# An antibody Fv against an SDR family oxidoreductase

Target, an SDR family NAD(P)-dependent oxidoreductase from Oscillatoriophycideae (possibly one domain): MSKELFDLTGKVAIVTGAARGLGKAIAQGLANAGASVVIADIDYVEAEATARTIGNALALDVDVTVRAACLQLVNQTLTHYGKLDIMVCNAGVDIIKPAEELAENEWDAILMLT

Starting Fv: VH: QVQLQESGPGLVEPSGTLSLTCAVSGGSNFSRQSWTWVRQTPGTGLEWIGEILGGVKTYYNPSLKSRVTISVDKSKNQFSLKLSSVIAADTAAYYCARIHHYPHYFDYWGQGTLVTVSS VL: DIQMTQSPSSLSASVGDRVSITCRASQNIGNFLNWYQQKPGKAPKLLINAASTLQSGVPSRVSGSGSGTDFTLTISSLQSEDFATYYCQQGYGPYLTFGQGTKVEIK

Computed backbone of the complex, before any changes:
């Protein structure tokens, strides 16, 4: 019984709102477990700073209230890594317009949170 | 294409401040980009000095951190290097470059400028 | 800090030879490894990013491989314009470092 409970080696995760705070902590935890992590945030400069601290990470800017930006985020992740295994929707926005603009199966593939 | 050009004094007295400017031209969003300084000597090879991300966040080589400042002038599309309390070992060719964030490579370089520290 | 060790420090080879340069990182850096060529009196030129992605305009005889800690730059058939010094550089961060360089001399 030596198998790690959080071994994510070879997995690819997106964390939204990950530039700082809880999202950053989640992204760091996933990376510590072996995942490649996309740090997605509207604040690109801080997202890159966080990705640099984590190491195995890629920063992408996204406004999660814009469906086209969310789709581009997924497409860029797939282009870069060839897969997406985990989606953590951590962005804390009061007004979100994702329902009619999201591909429902893309967002329903969330494994870690929400 | 993006073009970078270093400028500044080629001679600096010991204990003085090395001060260089890099002018950036071409079709990039200067304010969103990251800019870096690298130096080179025959004895130590290439050494990354530091970077400024989006005009606000800096990363400095720990060996130089106490003496280095990198800053931007967004109105002129320029960024600068200041290295204080210089010694003979700071004699080098200094390059400015653009850093691309994944996987943090230097894709556009200036031509380099030699800075000599001597009395 | 992540130390990058290149091998060999220099080599001499003839036109047409296959040459390989290795770069070893002091820790796992994934594929965050870049290669540069520098000719005398000029700035470094990016050849390869992300261990194996060839930059536009770089001849196909140049290739990169490896991941984790061990990386290789290969020139499959050396040409006279390949006389230069080659540097690896880790982009894993947060502090970026270069290898000490490998000088390739053409006989």

Heavy- and light-chain residues carry H: and L:, target residues have no prefix, and numbering is sequential along each chain. All structures and binding outcomes were computed, not measured.

The site comprised a helical face from Y44 to I54, the G55–N56 loop, a strand from A57 to D61, and a second helix bearing H80. Each variant was compared with the reference, the best design so far, initially the starting Fv.

## Variant 1

The mutations were Y to F at position L:92, which lay against G55 and N56, and L to G at L:96, which grazed R52. The variant was predicted to bind about as strongly as the reference, which was retained. The Fv shifted: L:F92 moved to H80, H:Y102 reached L60 and Q76, and H:H101 lost its hydrogen bond to Y44. Gains and losses apparently balanced.

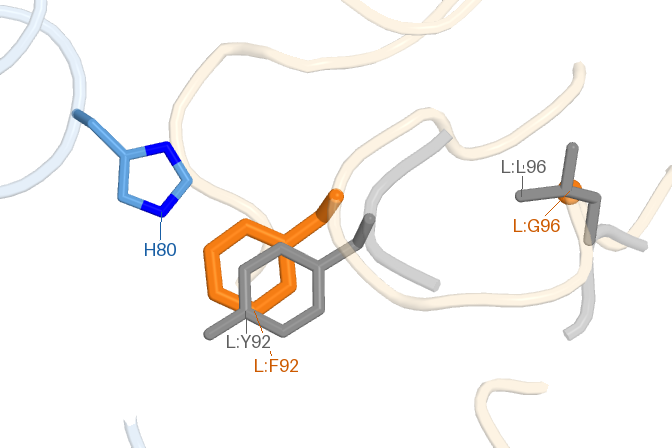
Y to F at L:92 and L to G at L:96 near H80, with old side chains gray, new ones orange and target residues blue. In every panel, a dashed line is a polar contact in that particular model; some don't hold up in repeat predictions, and the text doesn't count them.

## Variant 2

H to R at position H:104 replaced a hydrogen bond partner of E48 that also rested on R52; P to Q at L:94 altered a marginal R52 contact. The predicted outcome for engagement was a loss. No reliable pose emerged. Arginine might have been repelled by R52, although either mutation could have been responsible.

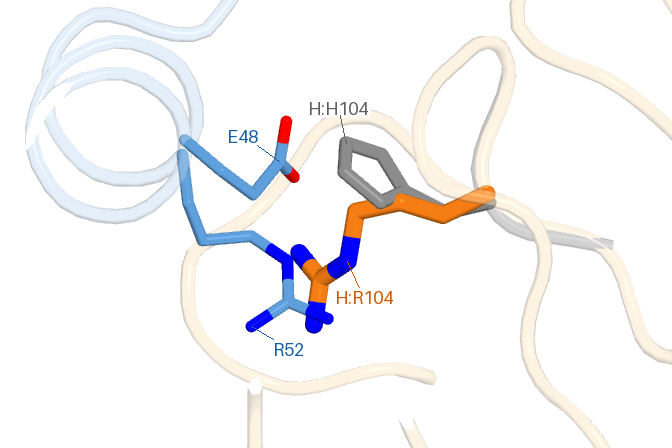
H to R at H:104, overlaid on the reference pose beside E48 and R52.

## Variant 3

L to M at position H:53, which covered E48 and A49, accompanied L to E at L:96, near R52. This pair was probably far looser than the reference, by prediction. The model could not place the Fv with confidence. Flexible methionine may have fitted the helix less well, but its effect was not isolated.

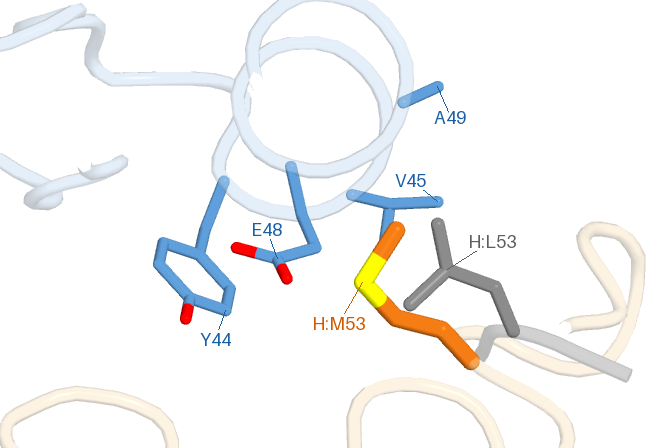
L to M at H:53, with Y44, V45, E48 and A49.

## Variant 4

Y to H at position H:102, against L58 and H80, was paired with F to S at L:32, against N56. In this variant, predicted recognition roughly equalled that of the reference, which stayed. H:H102 hydrogen-bonded to E48 and the A57 backbone, perhaps compensating as L:S32 disengaged and H:H101 lost Y44.

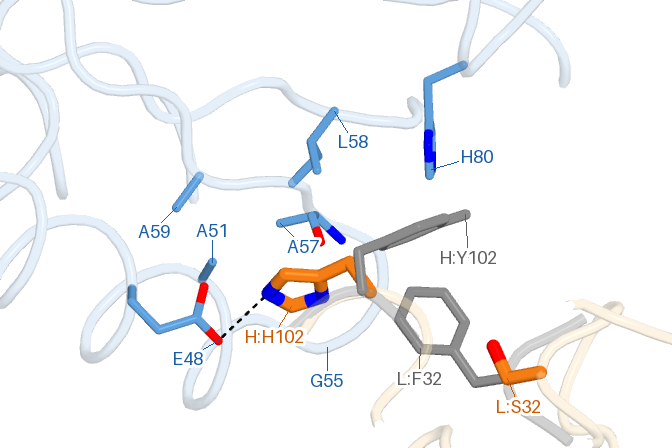
Y to H at H:102 and F to S at L:32, with E48, A57, L58 and H80.

## Variant 5

H to T at position H:104, the contact with E48 and R52, joined Y to E at L:92, on G55 and N56. This binder was predicted to bind far more weakly than the reference. Its pose was uncertain. Threonine was plausibly too short to reach E48, and glutamate may have suited the uncharged loop poorly.

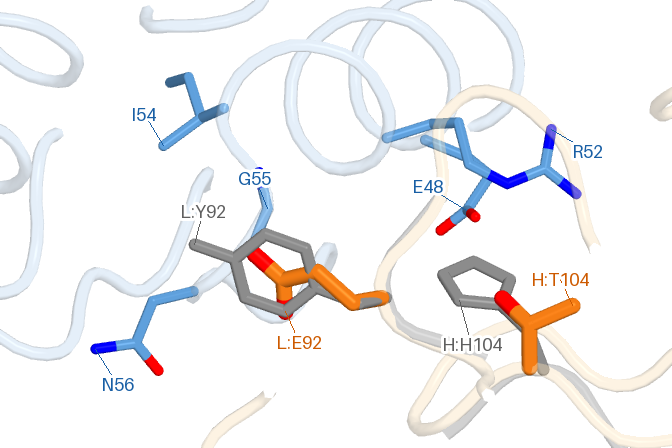
H to T at H:104 and Y to E at L:92, overlaid on the reference pose near E48, R52, G55 and N56.

## Variant 6

The sole mutation was H to R at position H:101, which hydrogen-bonded to Y44 and lay against it and E48. The computed outcome was a large loss, without a dependable pose. Despite the nearby acid, the position seemed unable to accommodate a long cationic side chain.

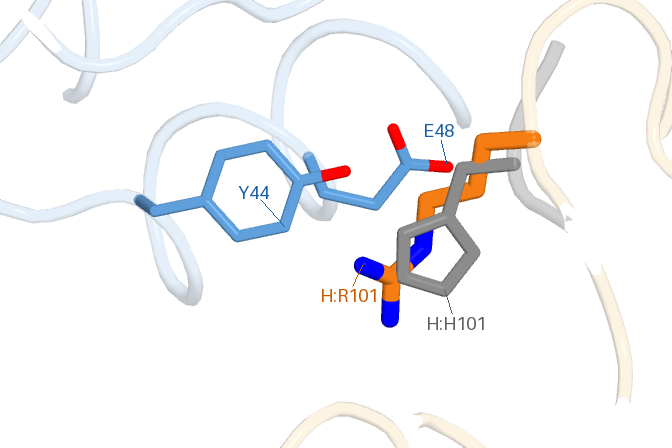
H to R at H:101, overlaid on the reference pose beside Y44 and E48.

## Variant 7

Y to S at position H:102, on L58 and H80, came with Y to I at L:92, on G55 and N56. In the model, this pair was probably indistinguishable from the reference and was not adopted. H:S102 kept L58, L:I92 kept the loop, and L:F32 gained L58. Neither tyrosine appeared essential.

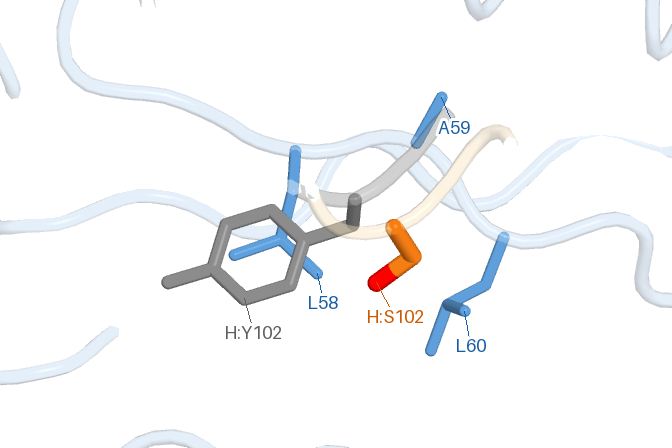
Y to S at H:102 near L58, A59 and L60, with the reference overlaid on the new pose.

## Variant 8

E to M at position H:51 replaced the salt bridge partner of R52, while P to W at L:94 enlarged a residue that just brushed it. Predicted recognition was far poorer than in the reference. No convincing complex formed. The missing countercharge, crowding by tryptophan, or both could have explained this.

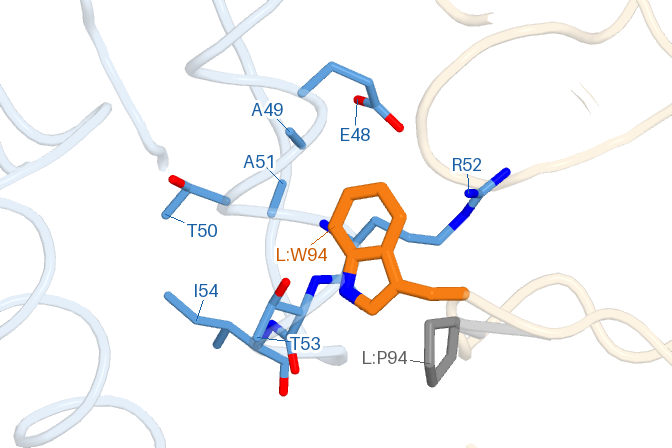
P to W at L:94, overlaid on the reference pose along E48 to I54.

## Variant 9

S to A at position H:34, which had no steady target contact, accompanied H to N at H:101, on Y44 and E48. This binder was predicted to bind more strongly and became the reference. H:N101 kept the Y44 hydrogen bond with less bulk, while H:A34 stayed clear of the target. A compact polar group may have fitted better, though an indirect contribution from alanine remained possible.

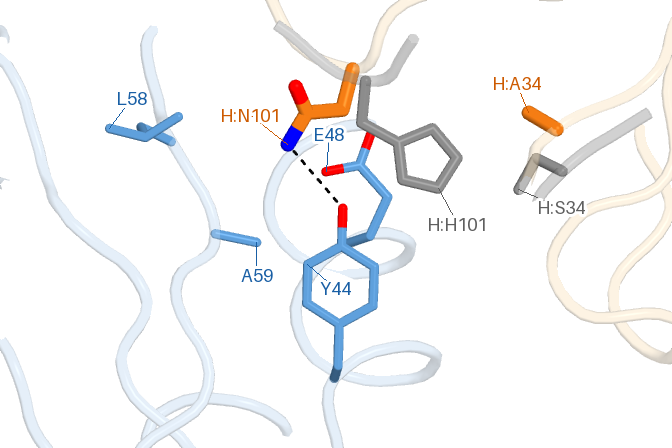
H to N at H:101 and S to A at H:34, with Y44, E48, L58 and A59.

## Variant 10

R to T at position H:32, which lay on Y44 and formed a salt bridge with D61, joined L to N at L:96, now resting on R52. The expected outcome for engagement was a large loss. The pose was unresolved. Threonine lacked arginine's reach and charge, a plausible cause, though L:N96 could have contributed.

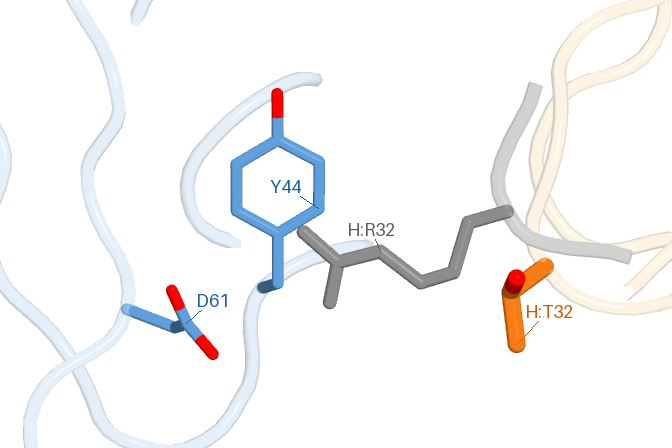
R to T at H:32, with Y44 and D61.

## Variant 11

Y to M at position H:59, against R52, was combined with N to Y at H:101, the hydrogen bond partner of Y44. The prediction was probably far looser binding than the reference, with no trustworthy pose. Tyrosine may have overfilled H:101, as arginine seemingly had, and methionine offered R52 no ring.

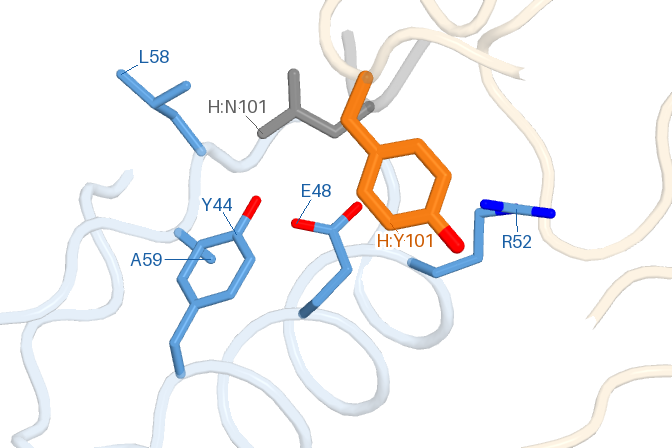
N to Y at H:101, with Y44, E48, R52, L58 and A59.

## Variant 12

R to Y at position H:32, the contact with Y44 and D61, was tested alone. In this variant, modelled recognition was far poorer than in the reference. The Fv found no settled position. An aromatic ring apparently could not substitute for a guanidinium group able both to lie against Y44 and to pair with D61.

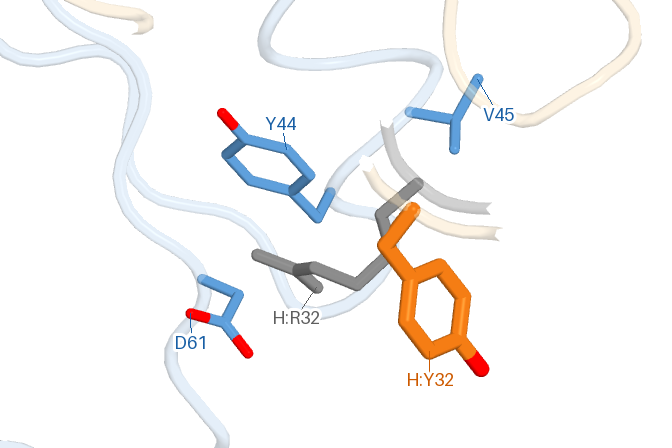
R to Y at H:32, with Y44, V45 and D61.

## Variant 13

L to M at position H:53, now covering V45, E48 and A49, came with K to N at H:57, which touched A49 and paired with E46. This binder was predicted to bind far more weakly than the reference. No pose was credible. Asparagine could not keep the salt bridge, and methionine's presence in variant 3 also made it suspect.

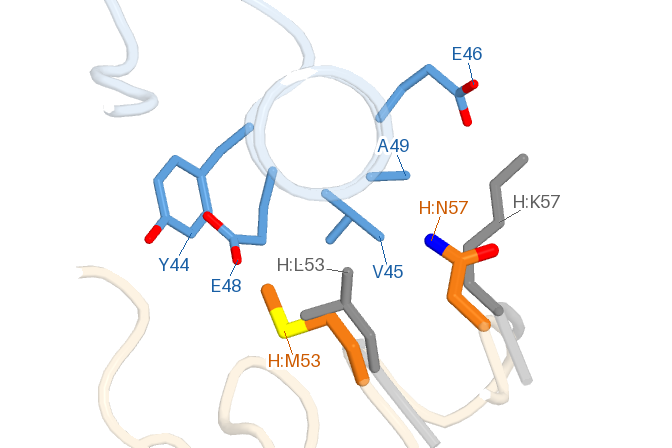
L to M at H:53 and K to N at H:57, with V45, E46, E48 and A49.

## Variant 14

Y to F at position H:59 removed only the hydroxyl from a ring resting on R52. The predicted outcome was an improvement, and this became the reference. H:F59 kept R52 and added A49. The less polar ring probably sat more comfortably against the alanine methyl group.

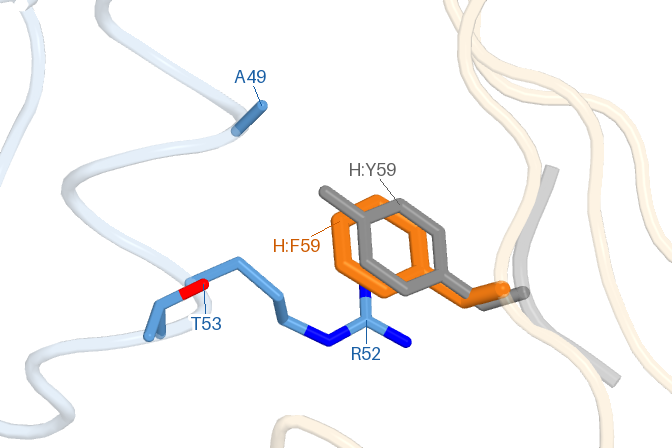
Y to F at H:59, with A49, R52 and T53.

## Variant 15

R to I at position H:32, on Y44 and D61, accompanied L to Q at L:96, on R52. By computation, this pair was probably far looser than the reference. The binding mode was undetermined. As with threonine and tyrosine, loss of the D61 salt bridge was the likeliest explanation.

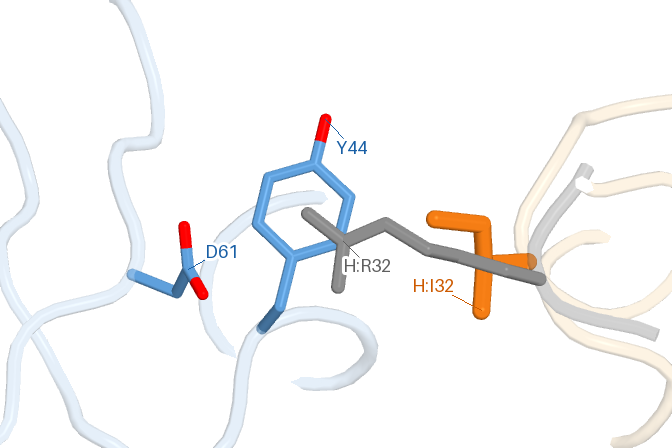
R to I at H:32, with Y44 and D61.

## Variant 16

V to T at position H:56, which skimmed V45, was paired with L to K at L:96, against R52. Predicted recognition improved, and the variant became the reference. H:T56 remained peripheral, and L:K96 placed a positive charge near R52, normally unfavorable. H:N101 gained a hydrogen bond to R52 as the L:P94 backbone lost one. These contacts did not clearly explain the gain.

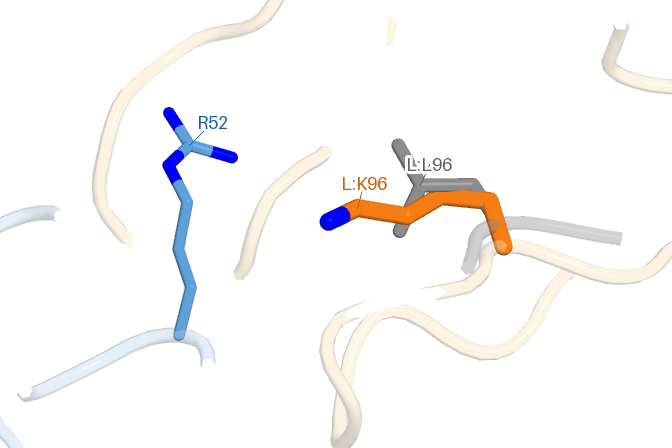
L to K at L:96, beside R52.

## Variant 17

F to H at position H:59 changed the ring lying on A49 and R52. This binder was predicted to bind more weakly than the reference. H:H59 retained A49 but lost R52, suggesting that the smaller, more polar ring supported the arginine less well.

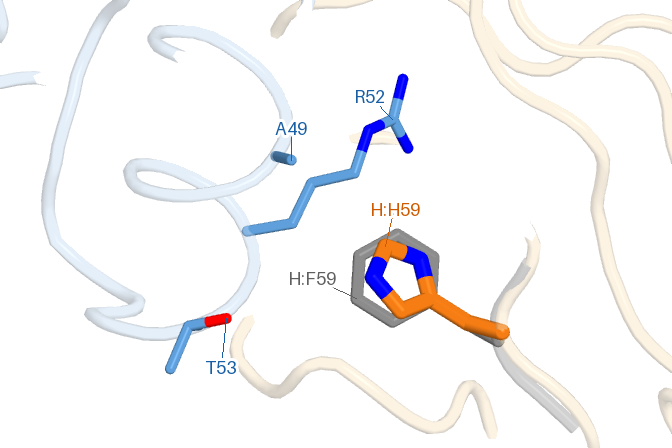
F to H at H:59, with A49, R52 and T53.

## Variant 18

F to Y at position H:59, on A49 and R52, joined F to N at L:32, on N56. The computed outcome for engagement was a loss. H:Y59 gave up A49, L:N32 left the target, and H:N101 lost E48 and its R52 hydrogen bond. Variant 14 suggested that the restored hydroxyl was at least partly responsible.

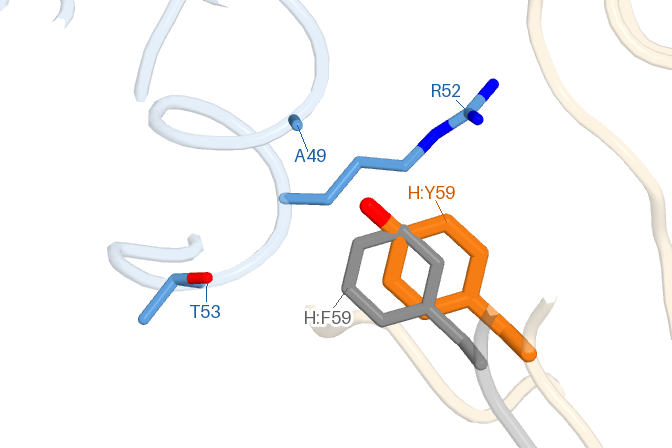
F to Y at H:59, with A49, R52 and T53.

## The final design and the target's preferences

Variant 16 was the best overall, carrying H:A34, H:T56, H:F59, H:N101 and L:K96. It was predicted to bind far better than the starting Fv, with a moderately confident interface.

Final Fv: VH: QVQLQESGPGLVEPSGTLSLTCAVSGGSNFSRQAWTWVRQTPGTGLEWIGEILGGTKTFYNPSLKSRVTISVDKSKNQFSLKLSSVIAADTAAYYCARIHNYPHYFDYWGQGTLVTVSS VL: DIQMTQSPSSLSASVGDRVSITCRASQNIGNFLNWYQQKPGKAPKLLINAASTLQSGVPSRVSGSGSGTDFTLTISSLQSEDFATYYCQQGYGPYKTFGQGTKVEIK

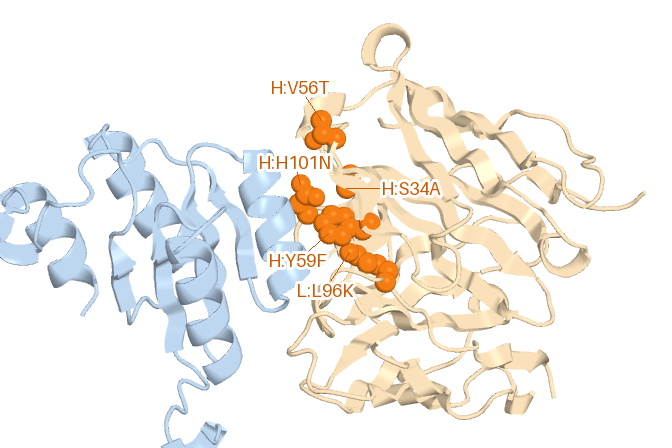
The final complex, with the target pale blue, the binder pale orange and mutated side chains as orange spheres.

The predictions favored arginine at H:32 for Y44 and D61, phenylalanine at H:59 for A49 and R52, and a compact hydrogen-bonding residue at H:101 for Y44. On evidence from paired mutations only, they also favored keeping H:E51 opposite R52, H:K57 opposite E46, H:L53 on the helix and H:H104 at E48. H:102 and L:92 tolerated several substitutions, while the benefits of H:A34, H:T56 and L:K96 were never isolated. The changes to avoid, by these predictions, were removing salt bridge partners, enlarging H:101 and making the H:59 ring more polar.